# Interface edits in a minibinder against a Bradyrhizobium DUF4440 protein

The target was a DUF4440 domain-containing protein from an unclassified Bradyrhizobium.

Target sequence: MRNLAAAMTIVISLSAPALAQKAEIDANNAKWLELFNKGDFSGIASLYSADAIALPPGSSMVQGRTAIEAMWKSMAEQVTDPKLTTLDVKPLGSSAAREIGTFILKTKGASPQEVTGKYVVVWEKVGEDWKLTTDIWNDGK

Starting binder sequence: SREEEIEDLADDIRDLFNQFAPSISPEEIEREIRDLERDFQRARSRRERERAKRKFMRVAERIAEEALPDKPGDANIFLDAVDIVLDKLVDLD

Co-folded model of the target and the binder:
Amino acid sequence: MRNLAAAMTIVISLSAPALAQKAEIDANNAKWLELFNKGDFSGIASLYSADAIALPPGSSMVQGRTAIEAMWKSMAEQVTDPKLTTLDVKPLGSSAAREIGTFILKTKGASPQEVTGKYVVVWEKVGEDWKLTTDIWNDGK
Amino acid sequence: SREEEIEDLADDIRDLFNQFAPSISPEEIEREIRDLERDFQRARSRRERERAKRKFMRVAERIAEEALPDKPGDANIFLDAVDIVLDKLVDLD
């Protein structure tokens, strides 16, 4: 009876925190899309932790909010109309989570091309806010 | 203080050099950082701060050519990041 009741309690507790974390991540991804479409790269950088790391394809690791702001500003000169789809959110305890997702975007220019890809990101709770701390992506092939 | 804000922003530039251009000697980086701090601490107007910015962007471009000749993506990010910090320095009153 005690072991069965403890197992049921643990399962129930983990479900509730996982749903809360996903809701926060969904809201932050929606905010990222809004800010990108506005060209607000300082706003995008504020969604990252101060010591965050990004791993863009074809470039070296980018560290810190200022370099990440510059990275997204530079990328927005080449691409537009991003769409993000979350495939999975895995809790890593109560204050961290790993998200896997996919993206679609379009290249700018006279002959726009659709680009698809996938990403892995780590979210951490910093104070009361969930922040991107690690962000890696590549194309969909 | 304004002096402390200039020093903090100059530290951000130093971090960008260390991140993107580790092949550049520490002595050269520190000399350029001291020159940057001096120029912004002496500036008395926005026009003088913009002149100090233009001067330092030429330094950053030279560093990018030396440290990142085969990495144009990295060079673009570096120069844009320096420009972002220098704009904050220009906007100090």
């Amino acid at each position: 009876m005690r072991n069965l009741a403890a197992a049921m309690t643990i399962v129930i507790s983990l479900s509730a925190p996982a749903l809360a974390q996903k809701a926060e991540i969904d809201a932050n991804n929606a905010k990222w899309l809004e800010l990108f479409n506005k060209g607000d790269f300082s706003g995008i950088a504020s969604l990252y932790s101060a010591d965050a790391i990004a791993l863009p394809p074809g470039s070296s690791m980018v560290q810190g909010r200022t370099a990440i702001e510059a990275m997204w500003k530079s990328m927005a000169e080449q691409v537009t109309d991003p769409k993000l789809t979350t495939l999975d959110v895995k809790p890593l305890g109560s204050s961290a989570a790993r998200e896997i997702g996919t993206f679609i975007l379009k290249t700018k220019g006279a002959s726009p091309q659709e680009v698809t890809g996938k990403y892995v990101v780590v979210w951490e709770k910093v104070g009361e806010d969930w922040k991107l701390t690690t962000d890696i992506w590549n194309d969909g092939k | 203080s304004r002096e402390e804000e200039i020093e903090d922003l100059a530290d951000d530039i130093r971090d960008l050099f260390n991140q993107f251009a580790p092949s550049i000697s520490p002595e050269e980086i520190e000399r350029e950082i001291r020159d940057l701090e001096r120029d912004f601490q002496r500036a008395r107007s926005r026009r003088e701060r913009e002149r100090a910015k233009r001067k330092f962007m030429r330094v950053a471009e030279r560093i990018a050519e030396e440290a990142l000749p085969d990495k144009p993506g990295d060079a673009n990010i570096f120069l844009d990041a320096v420009d972002i910090v220098l704009d904050k320095l220009v906007d100090l009153d």

All structures and binding effects described here were inferred by computation, and none was measured.

## Binder helices 1 and 4 and the loop before helix 4

The first variant combined Q19S and I77Y, and predicted affinity fell sharply relative to the starting design, which served as the initial baseline. Binder Q19, in helix 1, had rested against target Q63 and hydrogen-bonded to its backbone, while binder I77, in helix 4, had made a nonpolar contact with target M71. The variant could not be placed reliably on the target. Serine may have been too short or tyrosine too bulky, but their effects were not separated.

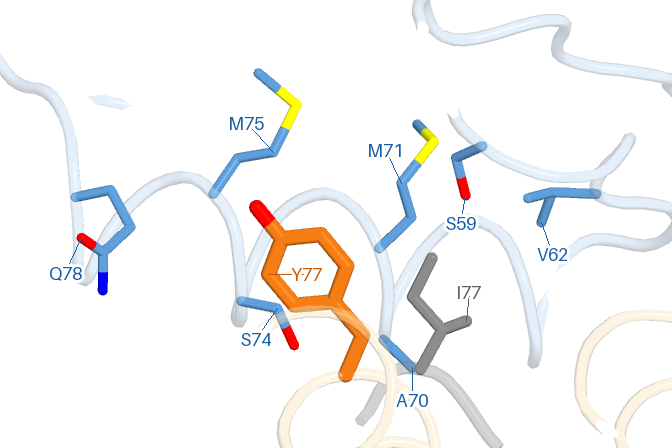
I77Y near target A70, M71 and S74, with the old side chain in gray, the new one in orange and target residues in blue. In every panel, a dashed line is a polar contact in that particular model; the text counts only contacts that most of the models share.

Pairing K71Q with N76L made the modelled interaction much weaker. Binder K71, in the loop before helix 4, had only grazed target S60, and binder N76, within that helix, had only grazed target S74. The edits removed a positive charge and replaced a polar amide with a hydrocarbon, but such faint contacts did not explain why the variant lacked a dependable binding mode.

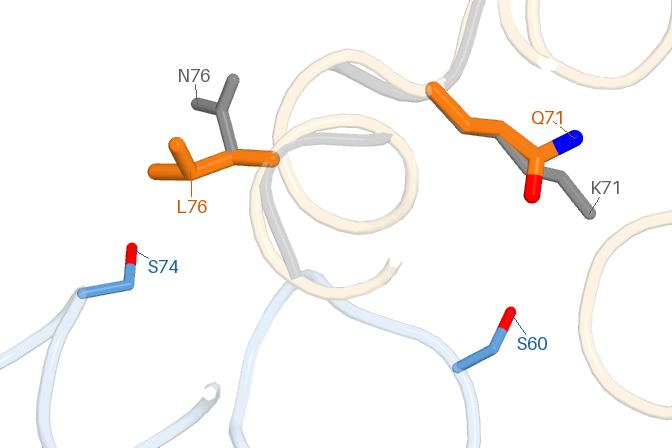
N76L and K71Q near target S60 and S74, with the variant overlaid on the baseline pose.

Q19L, made alone, was predicted to be very harmful. Leucine is close to glutamine in size, but its side chain cannot hydrogen-bond to the backbone of target Q63. No well-defined complex emerged, which suggested that this polar link helped to position binder helix 1.

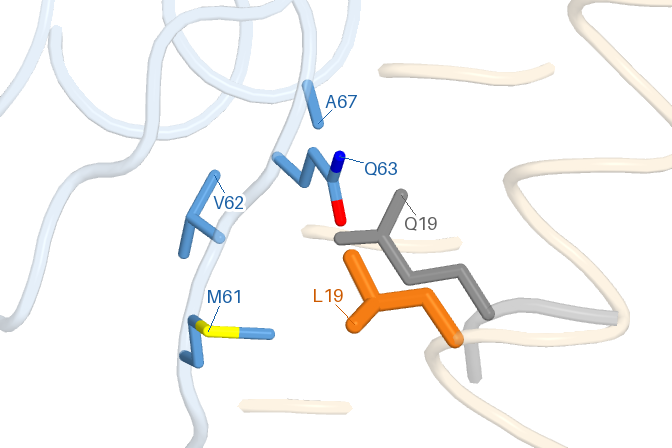
Q19L beside target M61, V62, Q63 and A67.

With D80Y in helix 4, predicted affinity decreased steeply. Binder D80 had lain against target A70, near the like charge of target E77. Tyrosine removed that potential repulsion, yet the binder's placement became uncertain. The aspartate evidently mattered to the prediction in a way that its contacts did not reveal.

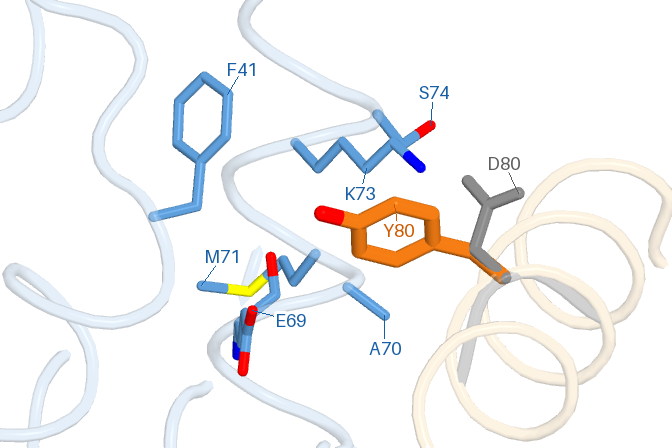
D80Y overlaid on the baseline pose, near target A70, M71, K73 and S74.

## Binder helix 4 along the target helix

The next variant carried I13L, D83E and K88R, and predicted affinity rose. In helix 4, binder K88 had hardly reached target T66, whereas R88 hydrogen-bonded to it and formed a salt bridge with target E69. Arginine's broad, charged tip is well suited to engaging a hydroxyl and a carboxylate together. Binder position 13, in helix 1, had no persistent target contact before or after, and D83E gave up a marginal one with target K73. R88 was thus the likeliest contributor, although it was not tested alone. All three edits entered the baseline.

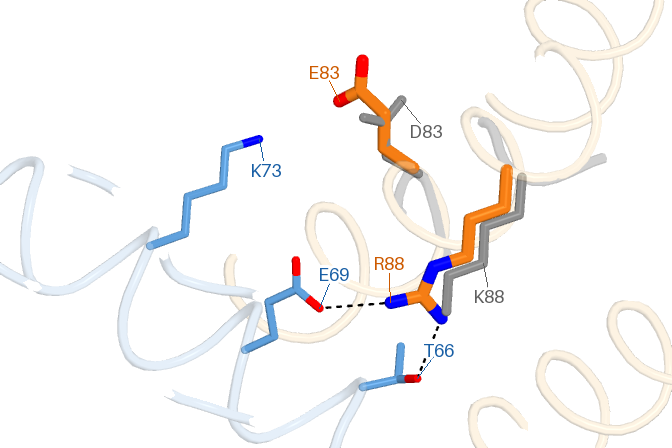
K88R and D83E with target T66, E69 and K73.

N76K made the modelled interaction stronger. Where the binder's asparagine had merely brushed target S74, lysine lay against that serine and formed a salt bridge with target E77. Its greater length and positive charge probably let it use an acidic partner that asparagine had left unengaged. The edit was carried forward.

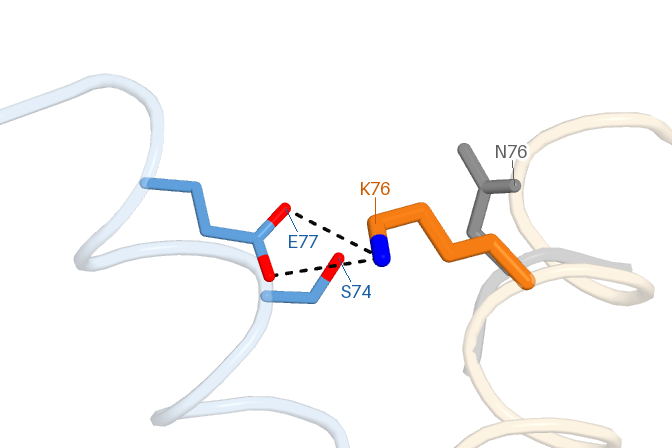
N76K with target S74 and E77.

After D80L, predicted affinity fell far below that of the new baseline. Leucine might have seemed a good partner for the methyl group of target A70, and it removed the negative charge near target E77, but the model found no reliable arrangement. One possibility was that D80 helped to organize nearby charged side chains, though the contacts did not establish this.

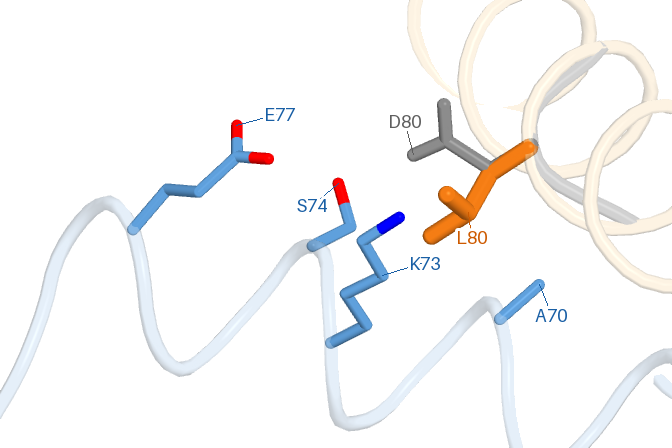
D80L overlaid on the baseline pose, with target A70, K73, S74 and E77.

## Target Q63 and the neighboring helix

Q19Y caused a large decrease in predicted affinity. The baseline's hydrogen bond and packing at target Q63 gave way to a poorly defined complex. Tyrosine can form hydrogen bonds, but its hydroxyl sits at the end of a rigid ring and probably could not take the place of glutamine's flexible amide.

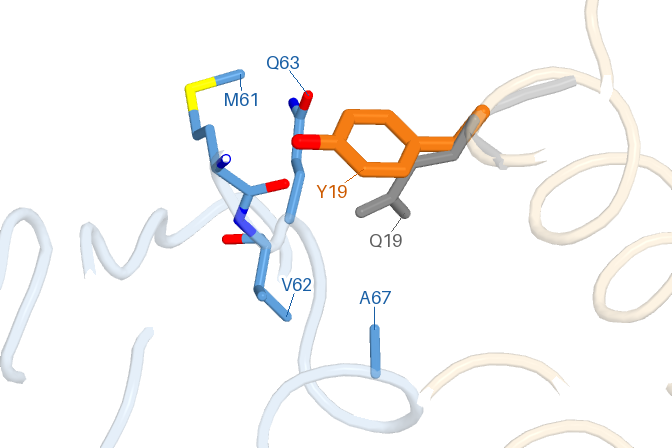
Q19Y overlaid on the baseline pose, beside target M61, V62, Q63 and A67.

Together, E7D, Q19L and K76G were predicted to be very harmful. Binder E7, in helix 1, had made no lasting target contact, but the other edits removed the side chains that bonded to target Q63 and E77. Glycine also tends to destabilize helices. The binder had no trustworthy placement, a result that Q19L had already produced by itself.

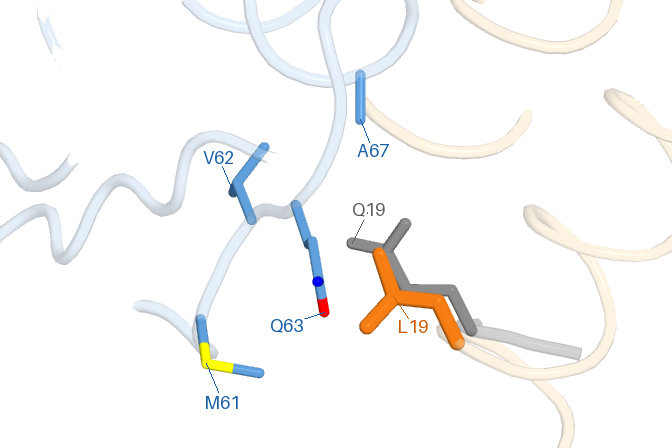
The Q19L edit of this variant, with target V62, Q63 and A67.

When Q19N, K76Y and R88Y were combined, the modelled interaction became much weaker. The tyrosines removed the positive charges that had paired with target E77 and E69, while asparagine shortened the side chain that had reached target Q63. No convincing complex was obtained, and any of these changes could have contributed.

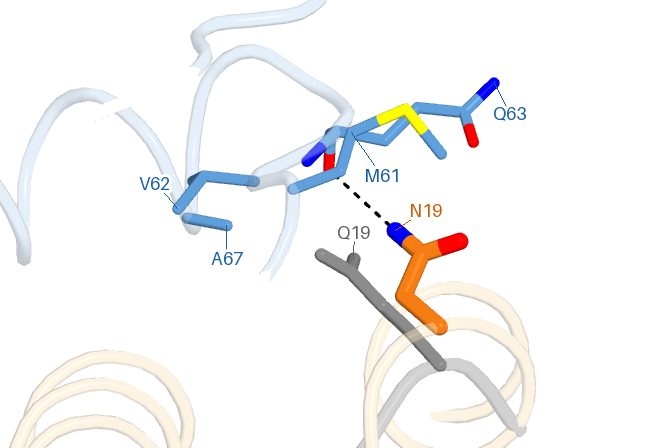
Q19N beside target M61, V62, Q63 and A67.

For Q19N with D80T, predicted affinity fell steeply. Asparagine retained an amide but was one methylene shorter, perhaps too short for the backbone of target Q63. Threonine replaced the aspartate facing target A70 with a branched residue less suited to a helix. The binding geometry was unresolved, and the loss could not be assigned to either edit.

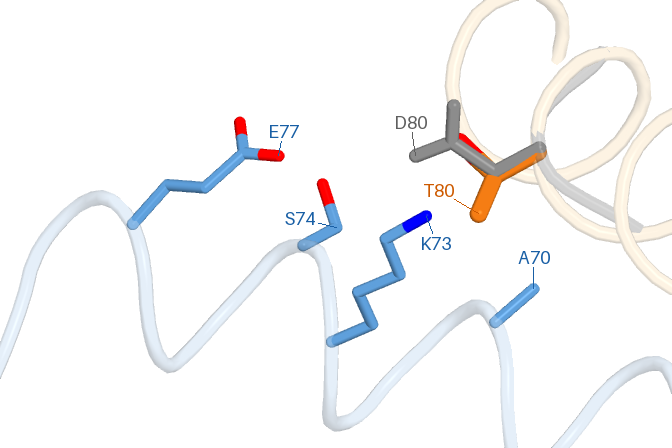
D80T overlaid on the baseline pose, near target A70, K73, S74 and E77.

## The target's serine loop, its helix and the binder's outer surface

D12E and G73K together increased predicted affinity. Neither binder position had previously held a consistent target contact. In helix 1, the longer E12 now hydrogen-bonded to target T66, and near the start of helix 4, binder K73 settled against S59 in the target loop. Added reach plausibly extended the interface at both sites, although the share of each edit was unknown. Both joined the baseline.

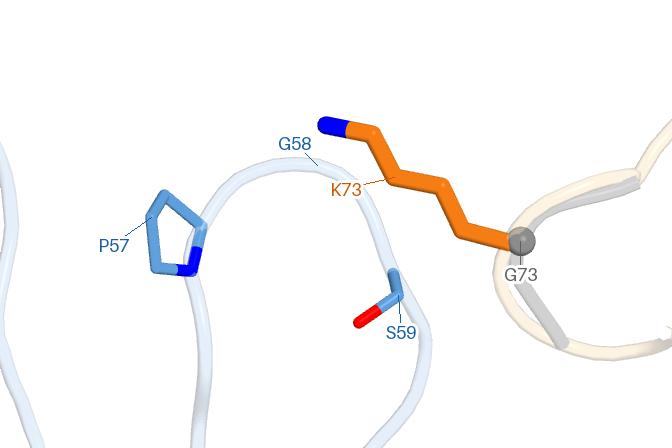
G73K beside target P57, G58 and S59.

A variant with Q19M, K71R and K73Y showed a much weaker modelled interaction. Binder M19 leaned on target V62 and A67 but lacked the hydrogen bond to target Q63. Binder R71 gained a hydrogen bond to target S60, while binder Y73 only skimmed target G58 and S59. Elsewhere, binder F20 lost its packing with target A67, as did binder A81 with target T66. This pattern suggested a shift in the binder's seating that the new contacts did not offset.

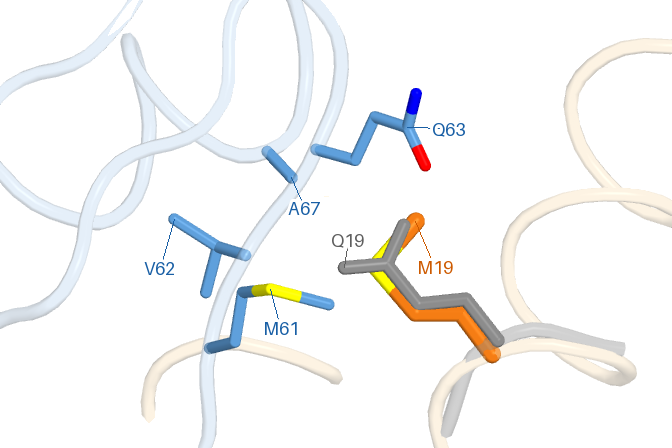
Q19M with target M61, V62, Q63 and A67.

E50R was predicted to be harmless, leaving modelled affinity essentially unchanged. This position in binder helix 3 had no sustained contact with the target as either glutamate or arginine, which probably explained why a charge reversal was tolerated. The edit was not retained.

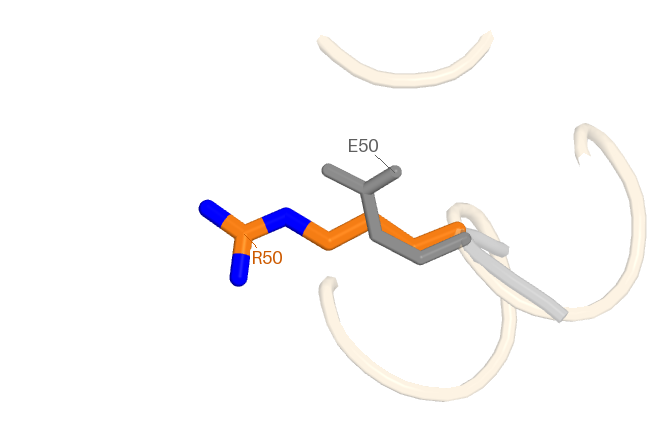
E50R, with no target residue close enough to be drawn.

Combining L13I, K71M and D80R lowered predicted affinity greatly. Binder position 13 remained out of steady contact, and binder M71 touched target S60 as lightly as lysine had. Binder R80 looked favorable, since it lay against target A70 and S74, hydrogen-bonded to that serine and formed a salt bridge with target E77. The contacts therefore did not explain the loss. It matched the other replacements of D80, but the two accompanying edits could also have been responsible.

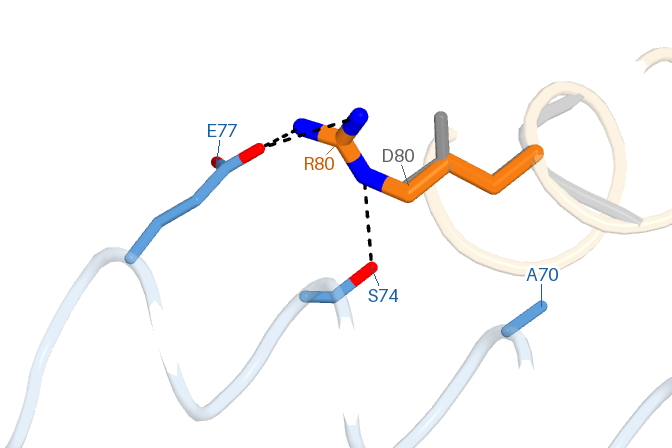
D80R with target A70, S74 and E77.

The set Q19N, K71T and A81L was predicted to be severely harmful. It shortened the amide side chain facing target Q63, altered a faint contact with target S60 and enlarged the helix 4 alanine that had sat against target T66. Leucine may have crowded that close approach, but with no credible complex and several simultaneous edits, the cause remained uncertain.

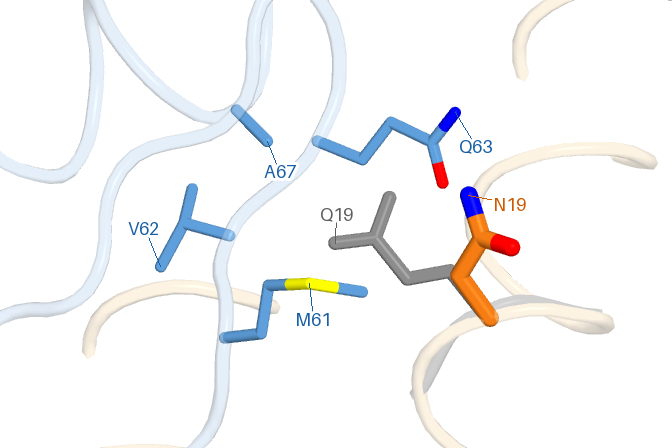
Q19N overlaid on the baseline pose, beside target V62, Q63 and A67.

With D74L alone, predicted affinity decreased sharply. Binder D74, early in helix 4, had hydrogen-bonded to both the backbone and the side chain of target S60. Leucine still touched the serine but made neither bond, and binder K73 came away from target S59. This polar loop appeared to need hydrogen-bond acceptors in addition to a side chain of suitable size.

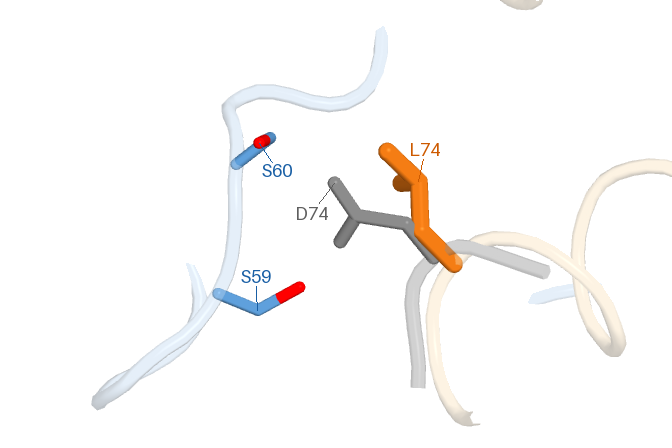
D74L beside target S59 and S60.

K76F made the modelled interaction far weaker. The salt bridge to target E77 disappeared, the phenyl ring made only glancing contact with target S74, and binder A81 no longer rested on target T66. Together with the earlier gain from N76K, this suggested that the position benefited from positive charge more than from bulk.

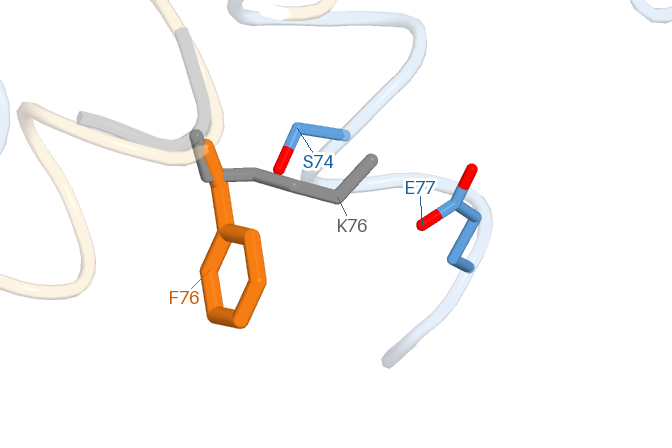
K76F with target S74 and E77.

When D74H was paired with I84L, predicted affinity fell, though less than with D74L. Binder H74 stayed against target S60 but exchanged the hydrogen bonds there for one to target S59, and binder K71 gained a bond to target S60. In helix 4, binder L84 kept isoleucine's packing with target E69 and A70 but not with target T66. Binder K73 and D80 lost their packing with target S59 and A70, respectively, and binder R88 lost its hydrogen bond to target T66. Retaining polar links to the loop may have limited the damage, but neither edit was isolated, and the baseline was kept.

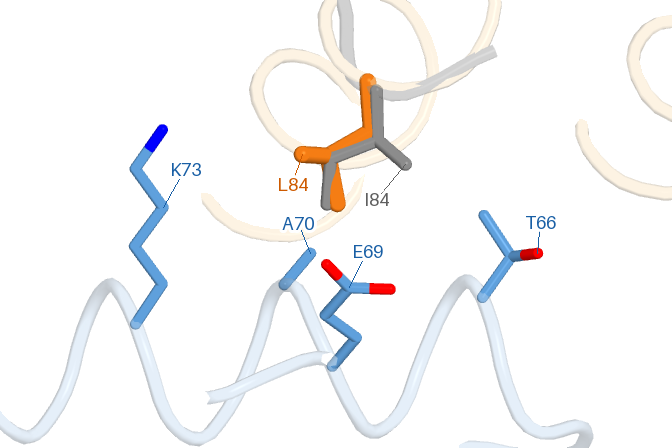
I84L with target T66, E69, A70 and K73.

## The interface as a whole

The best design carried D12E, I13L, G73K, N76K, D83E and K88R. Its predicted affinity was far higher than that of the starting design, and its interface was modelled with confidence.

Final binder sequence: SREEEIEDLADELRDLFNQFAPSISPEEIEREIRDLERDFQRARSRRERERAKRKFMRVAERIAEEALPDKPKDAKIFLDAVEIVLDRLVDLD

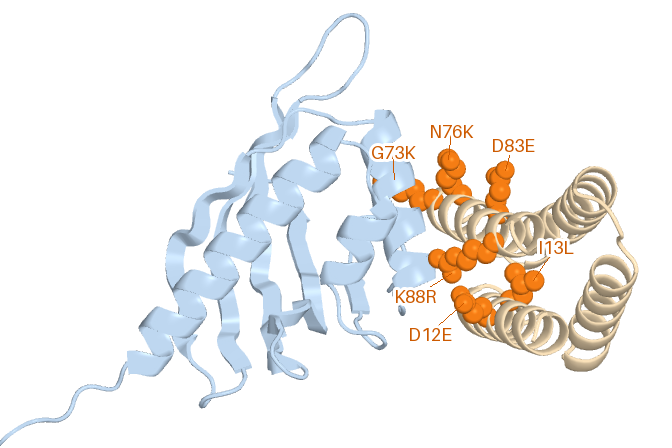
The whole final complex, with the target in pale blue, the binder in pale orange and side chains that differ from the start as orange spheres.

The predictions favored a binder with two precise polar anchors on the target loop: glutamine at position 19 for the backbone of target Q63, and aspartate at position 74 for target S60. Along the target helix, the favored design kept nonpolar packing, with binder F20 on target A67, binder I77 on target M71, a small binder A81 on target T66, and binder I84 across target T66, E69 and A70.

Around this center, the predictions favored long, charged side chains. Lysine at binder position 76, paired with target E77, had the clearest support because it was tested alone. Binder R88 facing target T66 and E69, binder E12 facing target T66, and binder K73 facing target S59 each belonged to a combination predicted to be helpful.

The predictions argued against trading hydrogen bonds or salt bridges for hydrophobic or aromatic bulk, and every variant that replaced binder Q19 fared much worse. They also favored leaving binder D80 in place despite the like charge of target E77, since every variant that removed this apparent flaw had much lower predicted affinity.